# Fitting a nanobody to a bacterial DUF3168 protein

The nanobody covers a patch of a bacterial DUF3168 domain-containing protein where a helix runs through a loop into a short strand, beside a stretch rich in acidic residues. All structures and binding effects described here come from computation rather than experiment.

Target sequence: MATRQQIRASIRTLIAGFFTSAFDYRPGQLFDDELPCASTYFESGESQRDFDDDAETTAQLAIEILARTSGTPDTELDALARQVEQAIRADNTLGGLVDQVVRTGFQYDRDPESLDASLTLYFKVQYTDED

Starting nanobody sequence: DVQLVESGGGVVQPGGSLRLSCVASGYTSSINAMGWYRQAPGKEREKVAHITRSGTAYYADSAKGRFTISRDESKNTVYLQMNSLRPEDTAAYYCRANDFLTFRKYWGQGTLVTVSS

Here is the predicted structure of the unmutated complex.
């Protein structure tokens, strides 16, 4: 059984070594000395409770990678994303905390007038919900 | 809590070298990045270099090509090798560490570097 807080903390533990900073969802401006960073947060979830059973939840989770690029934003973002994806693939149950974590998509966000760029990785997380 | 202790500062001639060390102690298992900042008299504190737990190093423009950051995980220690030192490198140098579980940033007390002819 797992809570959303436990899942976020487990993912941060797994990936934080690749980044300068690792956060939950963090609105607002990030400073240069926090980059590259990763933010881990849930987008949504859907739960099903059978008769007397615990809730089974399928949730969408995002890992948003933000970097200040030097003119090759996709190359820099892809390198960080590969490390994140490889770490999750090697431990896709988060040490048994969840049933599985599966990558379901990605999205780049680039501003041509900024050196900052992001790549968000989307995952499906299936778990027995304690929340 | 995490404590950071810097050492290796001193007085050196222009063109000389120094190696700074920062030892982390306490609950260090959640530290993902460590690095060095400096503050010269009358100036704001600025980043010099930092290194992630996976070993990726980042440098300020003023440090590129002259300074090298490294870390020894077995000793919970980060090093800054400073070569080709210039008078404008004179500053107090501070170690910093980032914690990915508490989101805290830890600072050392600083070590003084003086570059004078």
């Amino acid at each position: 059984m797992a809570t959303r807080q436990q899942i976020r903390a487990s993912i941060r533990t797994l990936i934080a070594g690749f980044f300068t900073s690792a956060f939950d969802y963090r609105p607002g401006q990030l400073f240069d000395d926090e980059l590259p960073c990763a933010s881990t947060y849930f987008e949504s979830g859907e739960s099903q409770r059978d008769f007397d059973d615990d809730a089974e939840t399928t949730a969408q989770l995002a890992i948003e990678i933000l970097a200040r690029t030097s003119g090759t934003p996709d190359t820099e973002l892809d390198a960080l994303a590969r490390q994140v994806e490889q770490a999750i693939r090697a431990d896709n149950t988060l040490g048994g905390l969840v049933d599985q974590v599966v990558r379901t998509g990605f999205q780049y966000d680039r501003d041509p007038e900024s050196l900052d760029a992001s790549l968000t990785l989307y995952f499906k997380v299936q778990y027995t919900d304690e929340d | 809590d995490v404590q950071l202790v810097e050492s290796g500062g001193g007085v050196v001639q222009p063109g000389g070298s120094l190696r700074l060390s920062c030892v982390a102690s306490g609950y260090t298992s959640s530290i993902n990045a460590m690095g060095w900042y400096r503050q010269a008299p009358g100036k704001e504190r600025e980043k010099v270099a930092h290194i992630t737990r996976s070993g990726t190093a980042y440098y300020a423009d003023s440090a590129k090509g002259r300074f090298t950051i490294s870390r020894d995980e077995s000793k919970n220690t980060v090093y800054l090798q400073m070569n080709s030192l210039r008078p404008e490198d004179t500053a107090a140098y501070y170690c910093r560490a980032n914690d990915f579980l508490t989101f805290r940033k830890y600072w050392g007390q600083g070590t003084l570097v003086t570059v004078s002819s």

Numbering is sequential along each chain and follows no antibody scheme. Every replacement is made in the binder, and each round is compared with the best design so far.

## The CDR loops along the target helix

Q: Binder T52, in CDR2, rests against target F18 and F19. T52V would impair recognition of the target. True?

A: Not true; predicted recognition improves, and T52V is carried forward. Valine touches the same phenylalanines. Trading a hydroxyl for a methyl preserves the branched shape and probably suits these nonpolar neighbours better.

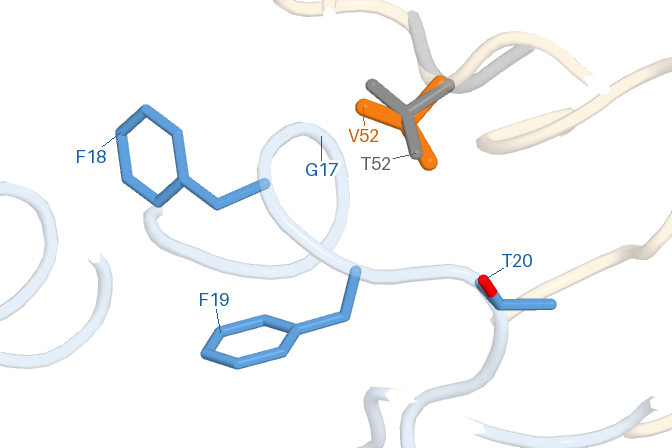
T52V is shown with target G17, F18, F19 and T20, with the old side chain gray, the new one orange and the target blue. Dashes in these pictures mark polar contacts in a single prediction; some don't hold up in repeat predictions, and the text doesn't count them.

Q: Binder S29 in CDR1 has no lasting target contact, while F103 in CDR3 lies against target R12 and F23. Are S29F and F103E likely to reinforce the interaction?

A: Yes, it is predicted to strengthen, and both are kept. E103 forms a salt bridge with R12 and still touches F23, although binder Y37 loses its hydrogen bond to target D33. F29 finds no steady partner. The charge pair is a plausible cause, but this round cannot separate the replacements.

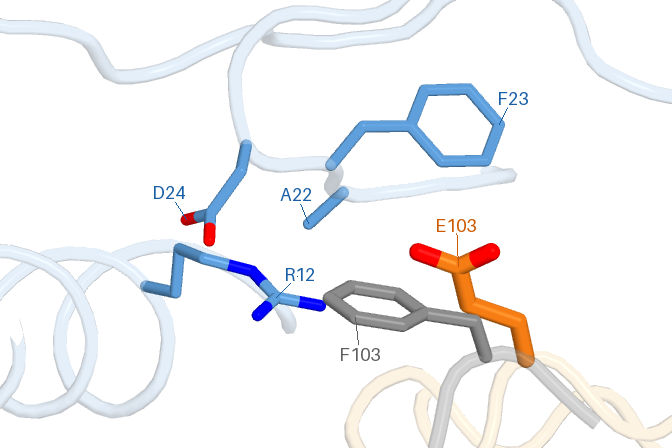
F103E is shown with target R12, A22, F23 and D24.

Q: Binder R53 and S54 hydrogen-bond to the backbone of target G17, and S54 also touches target F18. Would adopting R53P and S54T improve our hit?

A: No, the prediction is a setback. T54 retains serine's contacts, while P53 touches G17 without the backbone bond. Proline lacks an amide hydrogen and restricts the turn, which may explain the loss, though T54 could contribute.

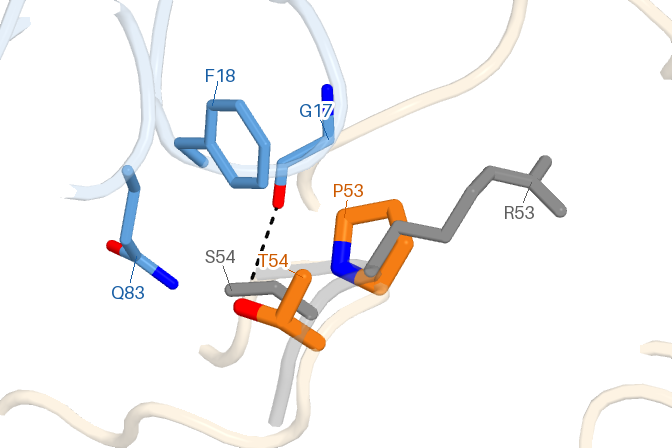
R53P and S54T appear with target G17, F18 and Q83.

Q: Binder N32 in CDR1 hydrogen-bonds to the backbone of target A16, F19 and T20, and binder R53 meets target G17. N32T with R53K would impair recognition. True?

A: True, modelled recognition suffers. K53 preserves the G17 contacts. T32 touches A16 and bonds to T20, but the bonds to A16 and F19 disappear, as does one from binder R96 to the backbone of target D33. Threonine probably cannot match the reach of asparagine's amide, although neither replacement is tested alone.

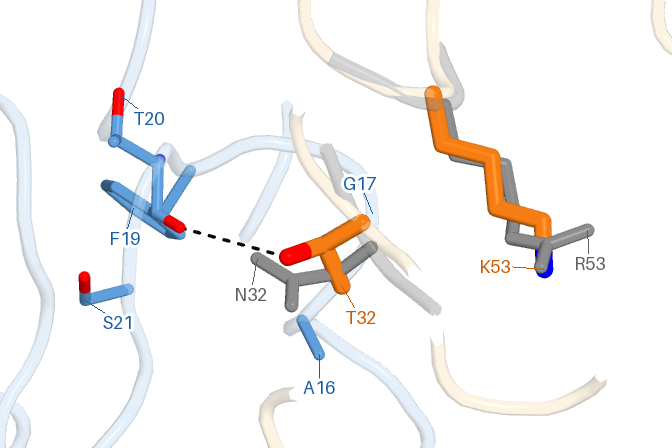
N32T and R53K appear with target A16, G17, F19 and T20.

Q: Binder V52 sits against target F18 and F19. Is V52P likely to reinforce the interaction?

A: No, it is predicted to be severely undermined, and no reliable bound arrangement emerges. Proline may distort the backbone leading into the CDR2 turn.

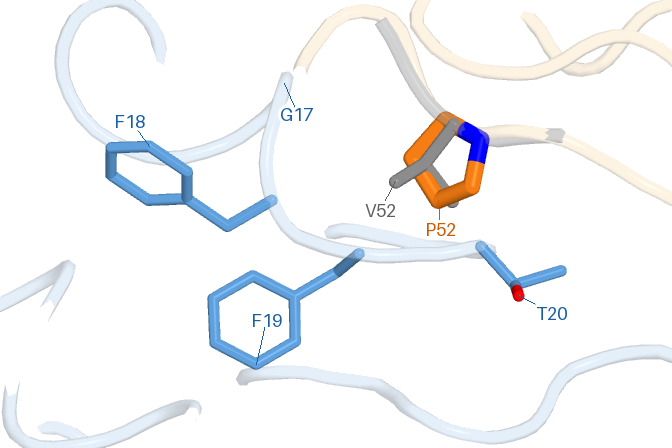
V52P is drawn with target G17 through T20.

Q: Binder N32 bonds to the target backbone at A16, F19 and T20. Would switching to N32Y improve our hit?

A: No, a large setback is expected. The binder cannot be placed with confidence, so its new contacts are unknown. A bulky ring probably cannot fit where the small amide approaches the target's main chain.

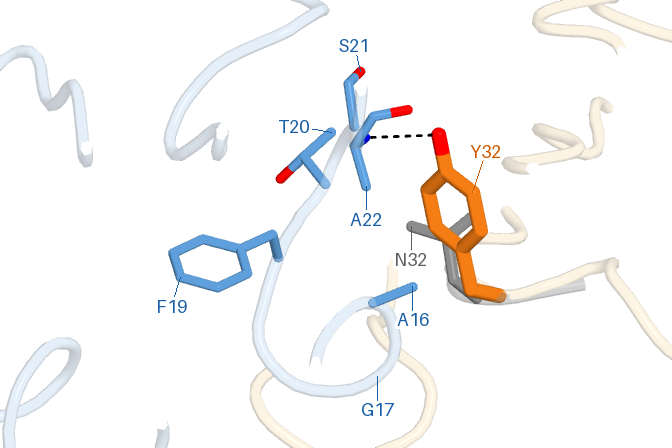
N32Y is drawn with target A16, F19, T20 and their neighbours.

## The central loop and its charged flanks

Q: Binder H50 in CDR2 touches and hydrogen-bonds to target T20. H50K would impair recognition. True?

A: True, computed recognition weakens. K50 bonds to T20 and the backbone of target L35, but no longer nestles against T20. Binder K47 gains a salt bridge to target D32, while binder R96 loses its bond to the backbone of target D33. The new polar contacts apparently do not repay the loss of histidine's fit.

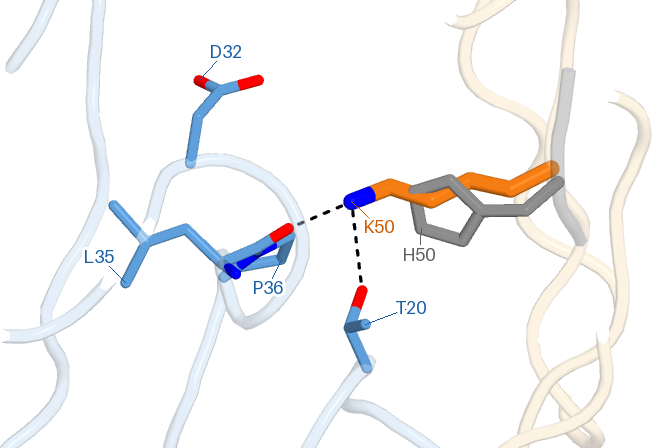
H50K is shown with target T20, D32, L35 and P36.

Q: Binder E103 pairs with target R12 and touches target F23. Is E103N likely to reinforce the interaction?

A: No, predicted binding is undermined. N103 keeps the F23 contact but loses the salt bridge, suggesting that negative charge matters beside this arginine.

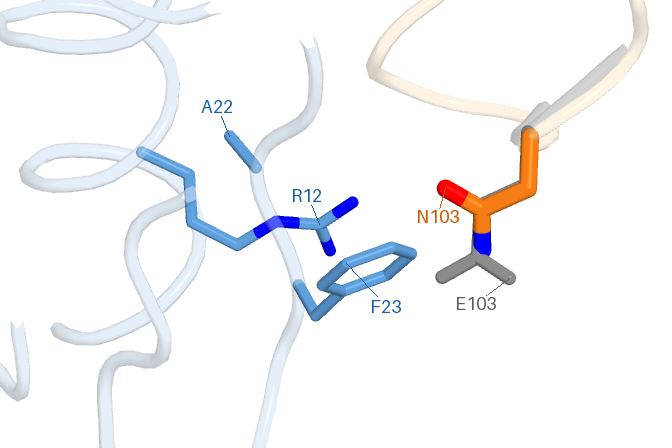
E103N is shown with target R12, A22 and F23.

Q: Would N32P, replacing the binder amide that bonds to target A16, F19 and T20, improve on the best design so far?

A: No, it is a major computed setback, with no trustworthy pose. Proline's side chain cannot form hydrogen bonds, and its ring may also reshape CDR1.

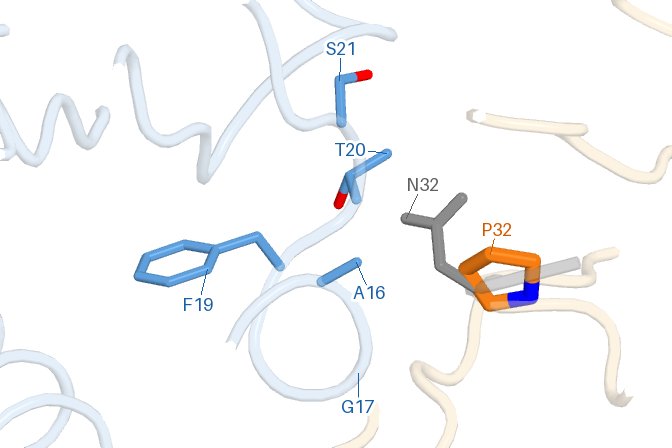
N32P appears with target A16, G17, F19 and T20.

Q: V52A trims the binder side chain that meets target F18 and F19. It would impair recognition. True?

A: True, predicted recognition falls sharply, and the binder's placement becomes uncertain. Alanine is probably too small to fill the space beside the phenylalanines.

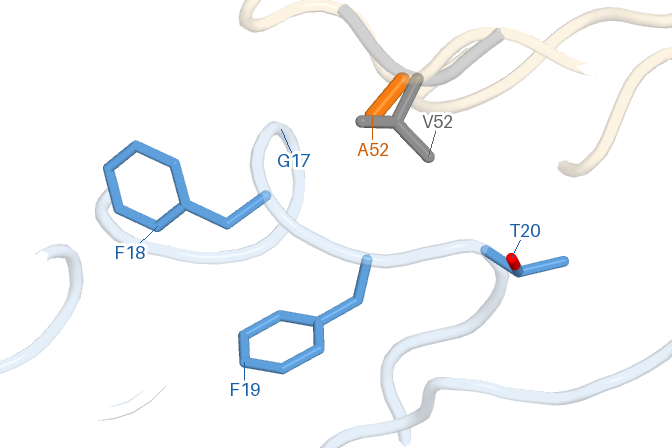
V52A appears with target G17 through T20.

Q: Binder K105 in CDR3 is modelled here in a salt bridge with target D33. Is K105Y likely to reinforce the interaction?

A: No, predicted binding stays about the same, so lysine remains. Y105 only grazes target S21, D33 and E34, while binder F29 gains contact with target T13. The salt bridge may be dispensable, or the new contact may offset its loss.

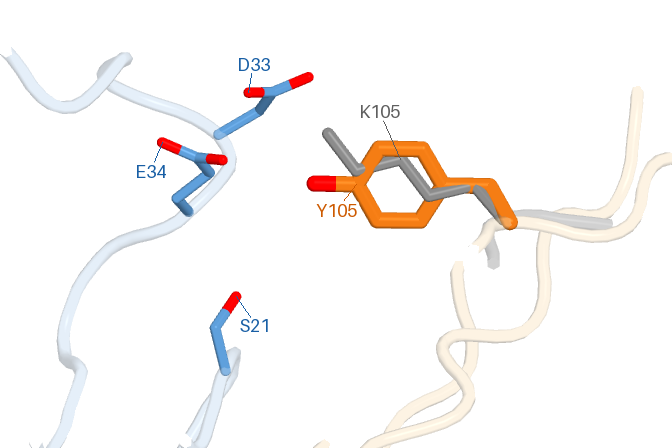
K105Y is drawn with target S21, D33 and E34.

Q: Binder V52 contacts target F18 and F19. Would moving to V52F improve our hit?

A: No, a large setback is predicted, without a dependable bound structure. The ring probably crowds the site. Together with the alanine result, this suggests that size matters here as well as nonpolar character.

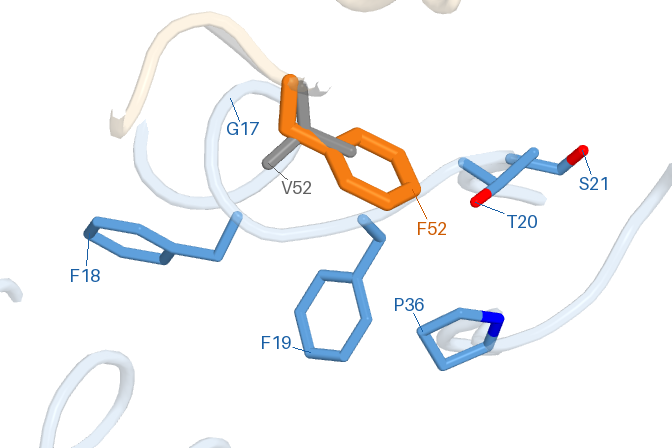
V52F is laid onto the earlier design's pose, with target F18, F19, T20 and P36.

## The CDR2 turn and the surface around target P36

Q: Binder N32 bonds to the backbone of target A16, F19 and T20, and binder Y58 in CDR2 leans on target P36. N32M with Y58G would impair recognition. True?

A: True, and the predicted loss is large, leaving no credible pose. Methionine lacks the amide and glycine removes the ring, so either or both could be responsible.

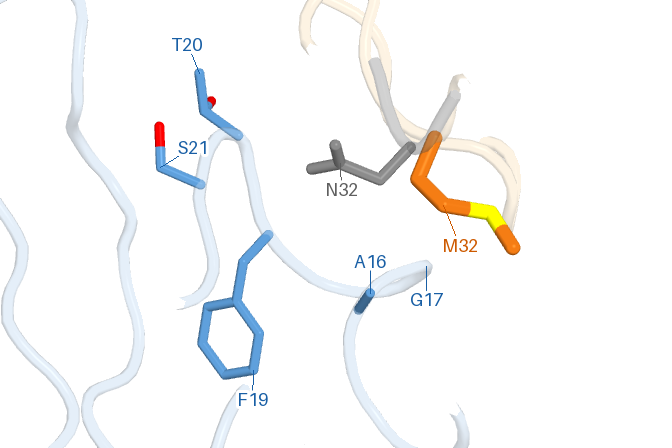
N32M is shown with target A16, G17, F19 and T20.

Q: Binder R53 lies against target G17 and shares a backbone hydrogen bond with it. Is R53G likely to reinforce the interaction?

A: Yes, computed binding strengthens, and R53G joins the best design so far. G53 keeps the backbone bond but gives up the packing, and binder S54 loses a bond to G17 while retaining its main-chain link. These contacts do not explain the gain; glycine may simply let the turn relax.

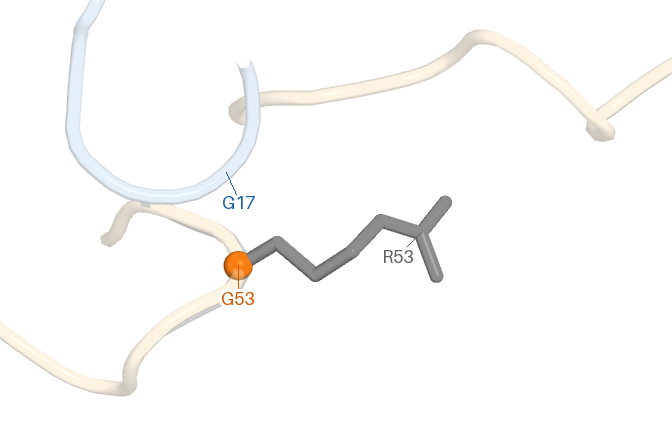
R53G is shown with target G17.

Q: Binder Y58 touches target P36, and binder K105 now pairs with target E34. Would adopting Y58N and K105D improve our hit?

A: No, the prediction is a severe setback, and the bound arrangement is unresolved. Losing the ring may cost packing, and aspartate may be repelled by target D33 and E34. Their shares cannot be separated.

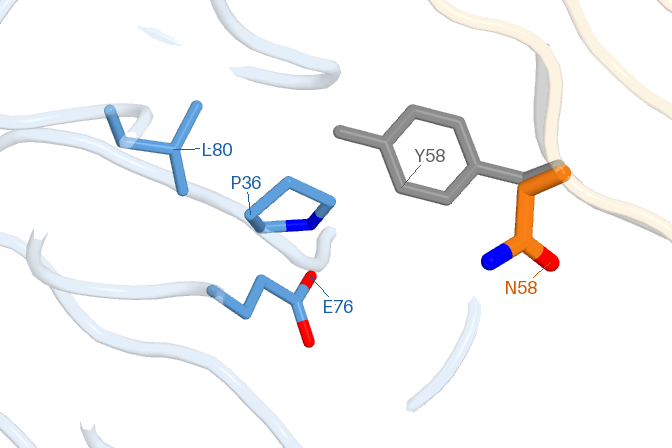
Y58N is laid onto the earlier design's pose, with target P36, E76 and L80.

## The faces around target R12, T20 and P36

Q: Binder H50 bonds to target T20, and binder F100 in CDR3 covers target R12, T13 and A16. H50Y with F100Y would impair recognition. True?

A: True, modelled recognition drops steeply. Y50 touches T20 without the hydrogen bond. Y100 keeps its backbone bond to R12 and gains a bond to T13, but stops packing against R12. Binder A33 and K47 gain contacts with target T20 and D32, respectively. The larger side chains may disturb the fit, though neither can be blamed alone.

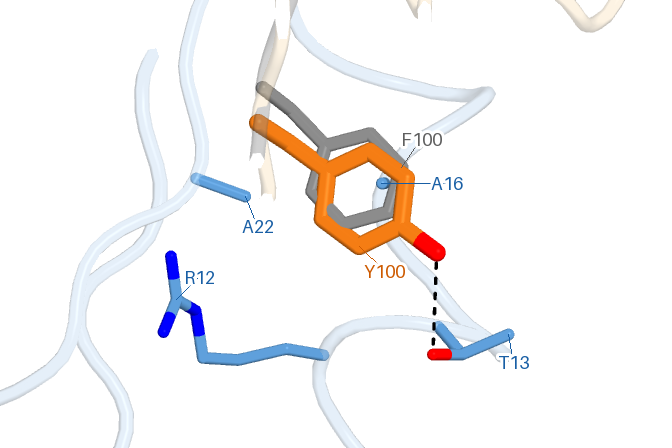
F100Y appears with target R12, T13, A16 and A22.

Q: Binder E103 pairs with target R12, touches target F23 and now also hydrogen-bonds to target Y25. Is E103D likely to reinforce the interaction?

A: No, it is expected to weaken. D103 keeps the salt bridge and the F23 contact but loses Y25, suggesting that glutamate's length matters alongside its charge.

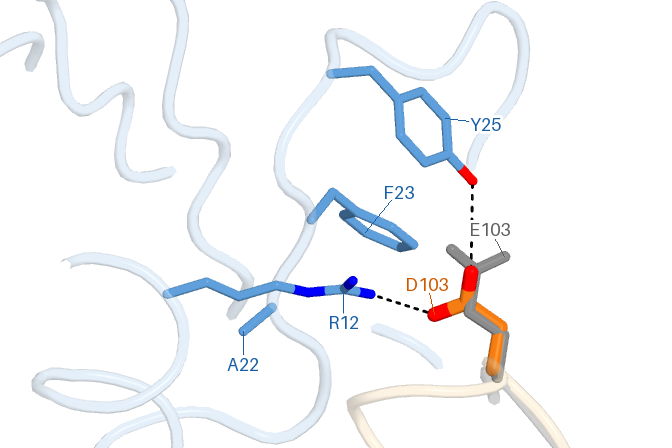
E103D appears with target R12, A22, F23 and Y25.

Q: Binder Y58 rests on target P36. Would swapping the best design so far for the Y58H variant improve our hit?

A: No, it is a large predicted setback. H58 still touches P36, so the contacts leave the loss unexplained. A smaller, more polar ring may cover proline less well.

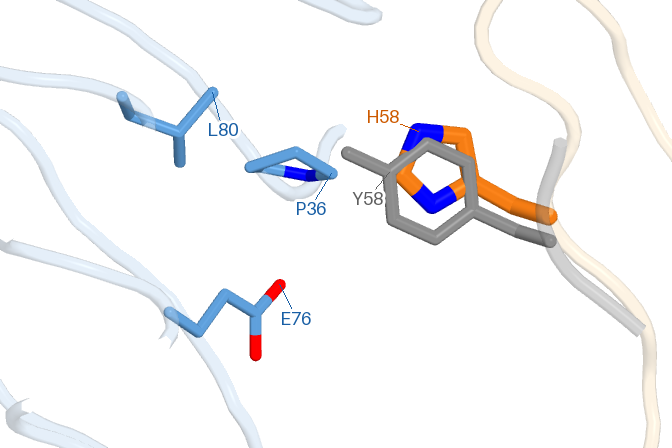
Y58H is drawn with target P36, E76 and L80.

## The whole interface

The best design overall carries S29F, T52V, R53G and F103E. It is predicted to bind far better than the starting nanobody, and its interface is modelled with confidence.

Final sequence: DVQLVESGGGVVQPGGSLRLSCVASGYTFSINAMGWYRQAPGKEREKVAHIVGSGTAYYADSAKGRFTISRDESKNTVYLQMNSLRPEDTAAYYCRANDFLTERKYWGQGTLVTVSS

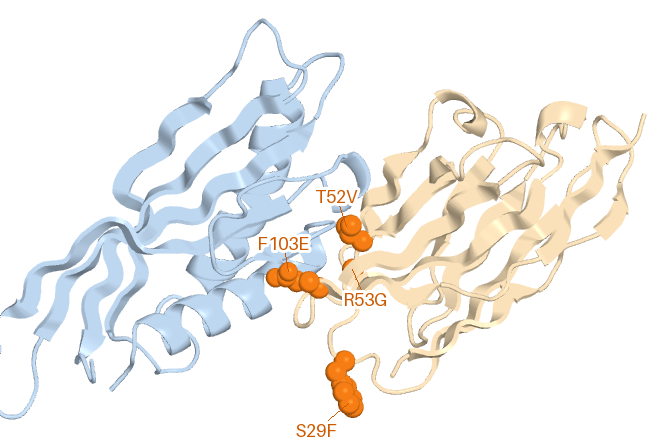
The final complex shows the target in pale blue and the binder in pale orange, with side chains that differ from the start as orange spheres.

At the centre, the predictions favor a close fit to the target's helix end and loop. Binder N32 offers a small amide to the target backbone, binder H50 bonds to target T20, and binder V52 sets a compact, branched, nonpolar side chain against target F18 and F19. Glycine suits binder position 53, where it and S54 meet target G17 through their backbones.

On the flanks, they favor tyrosine at binder 58 over target P36, and glutamate at 103, with the charge for target R12 and the reach for target Y25. Binder R96, N98 and F100 also contact the target, though none is tested alone. The contribution of binder F29 is unresolved, and position 105 tolerates tyrosine.

The predictions argue against tyrosine or proline at binder 32, lysine at 50, proline or a much smaller or larger side chain at 52, histidine at 58, and a neutral amide or shorter acid at 103.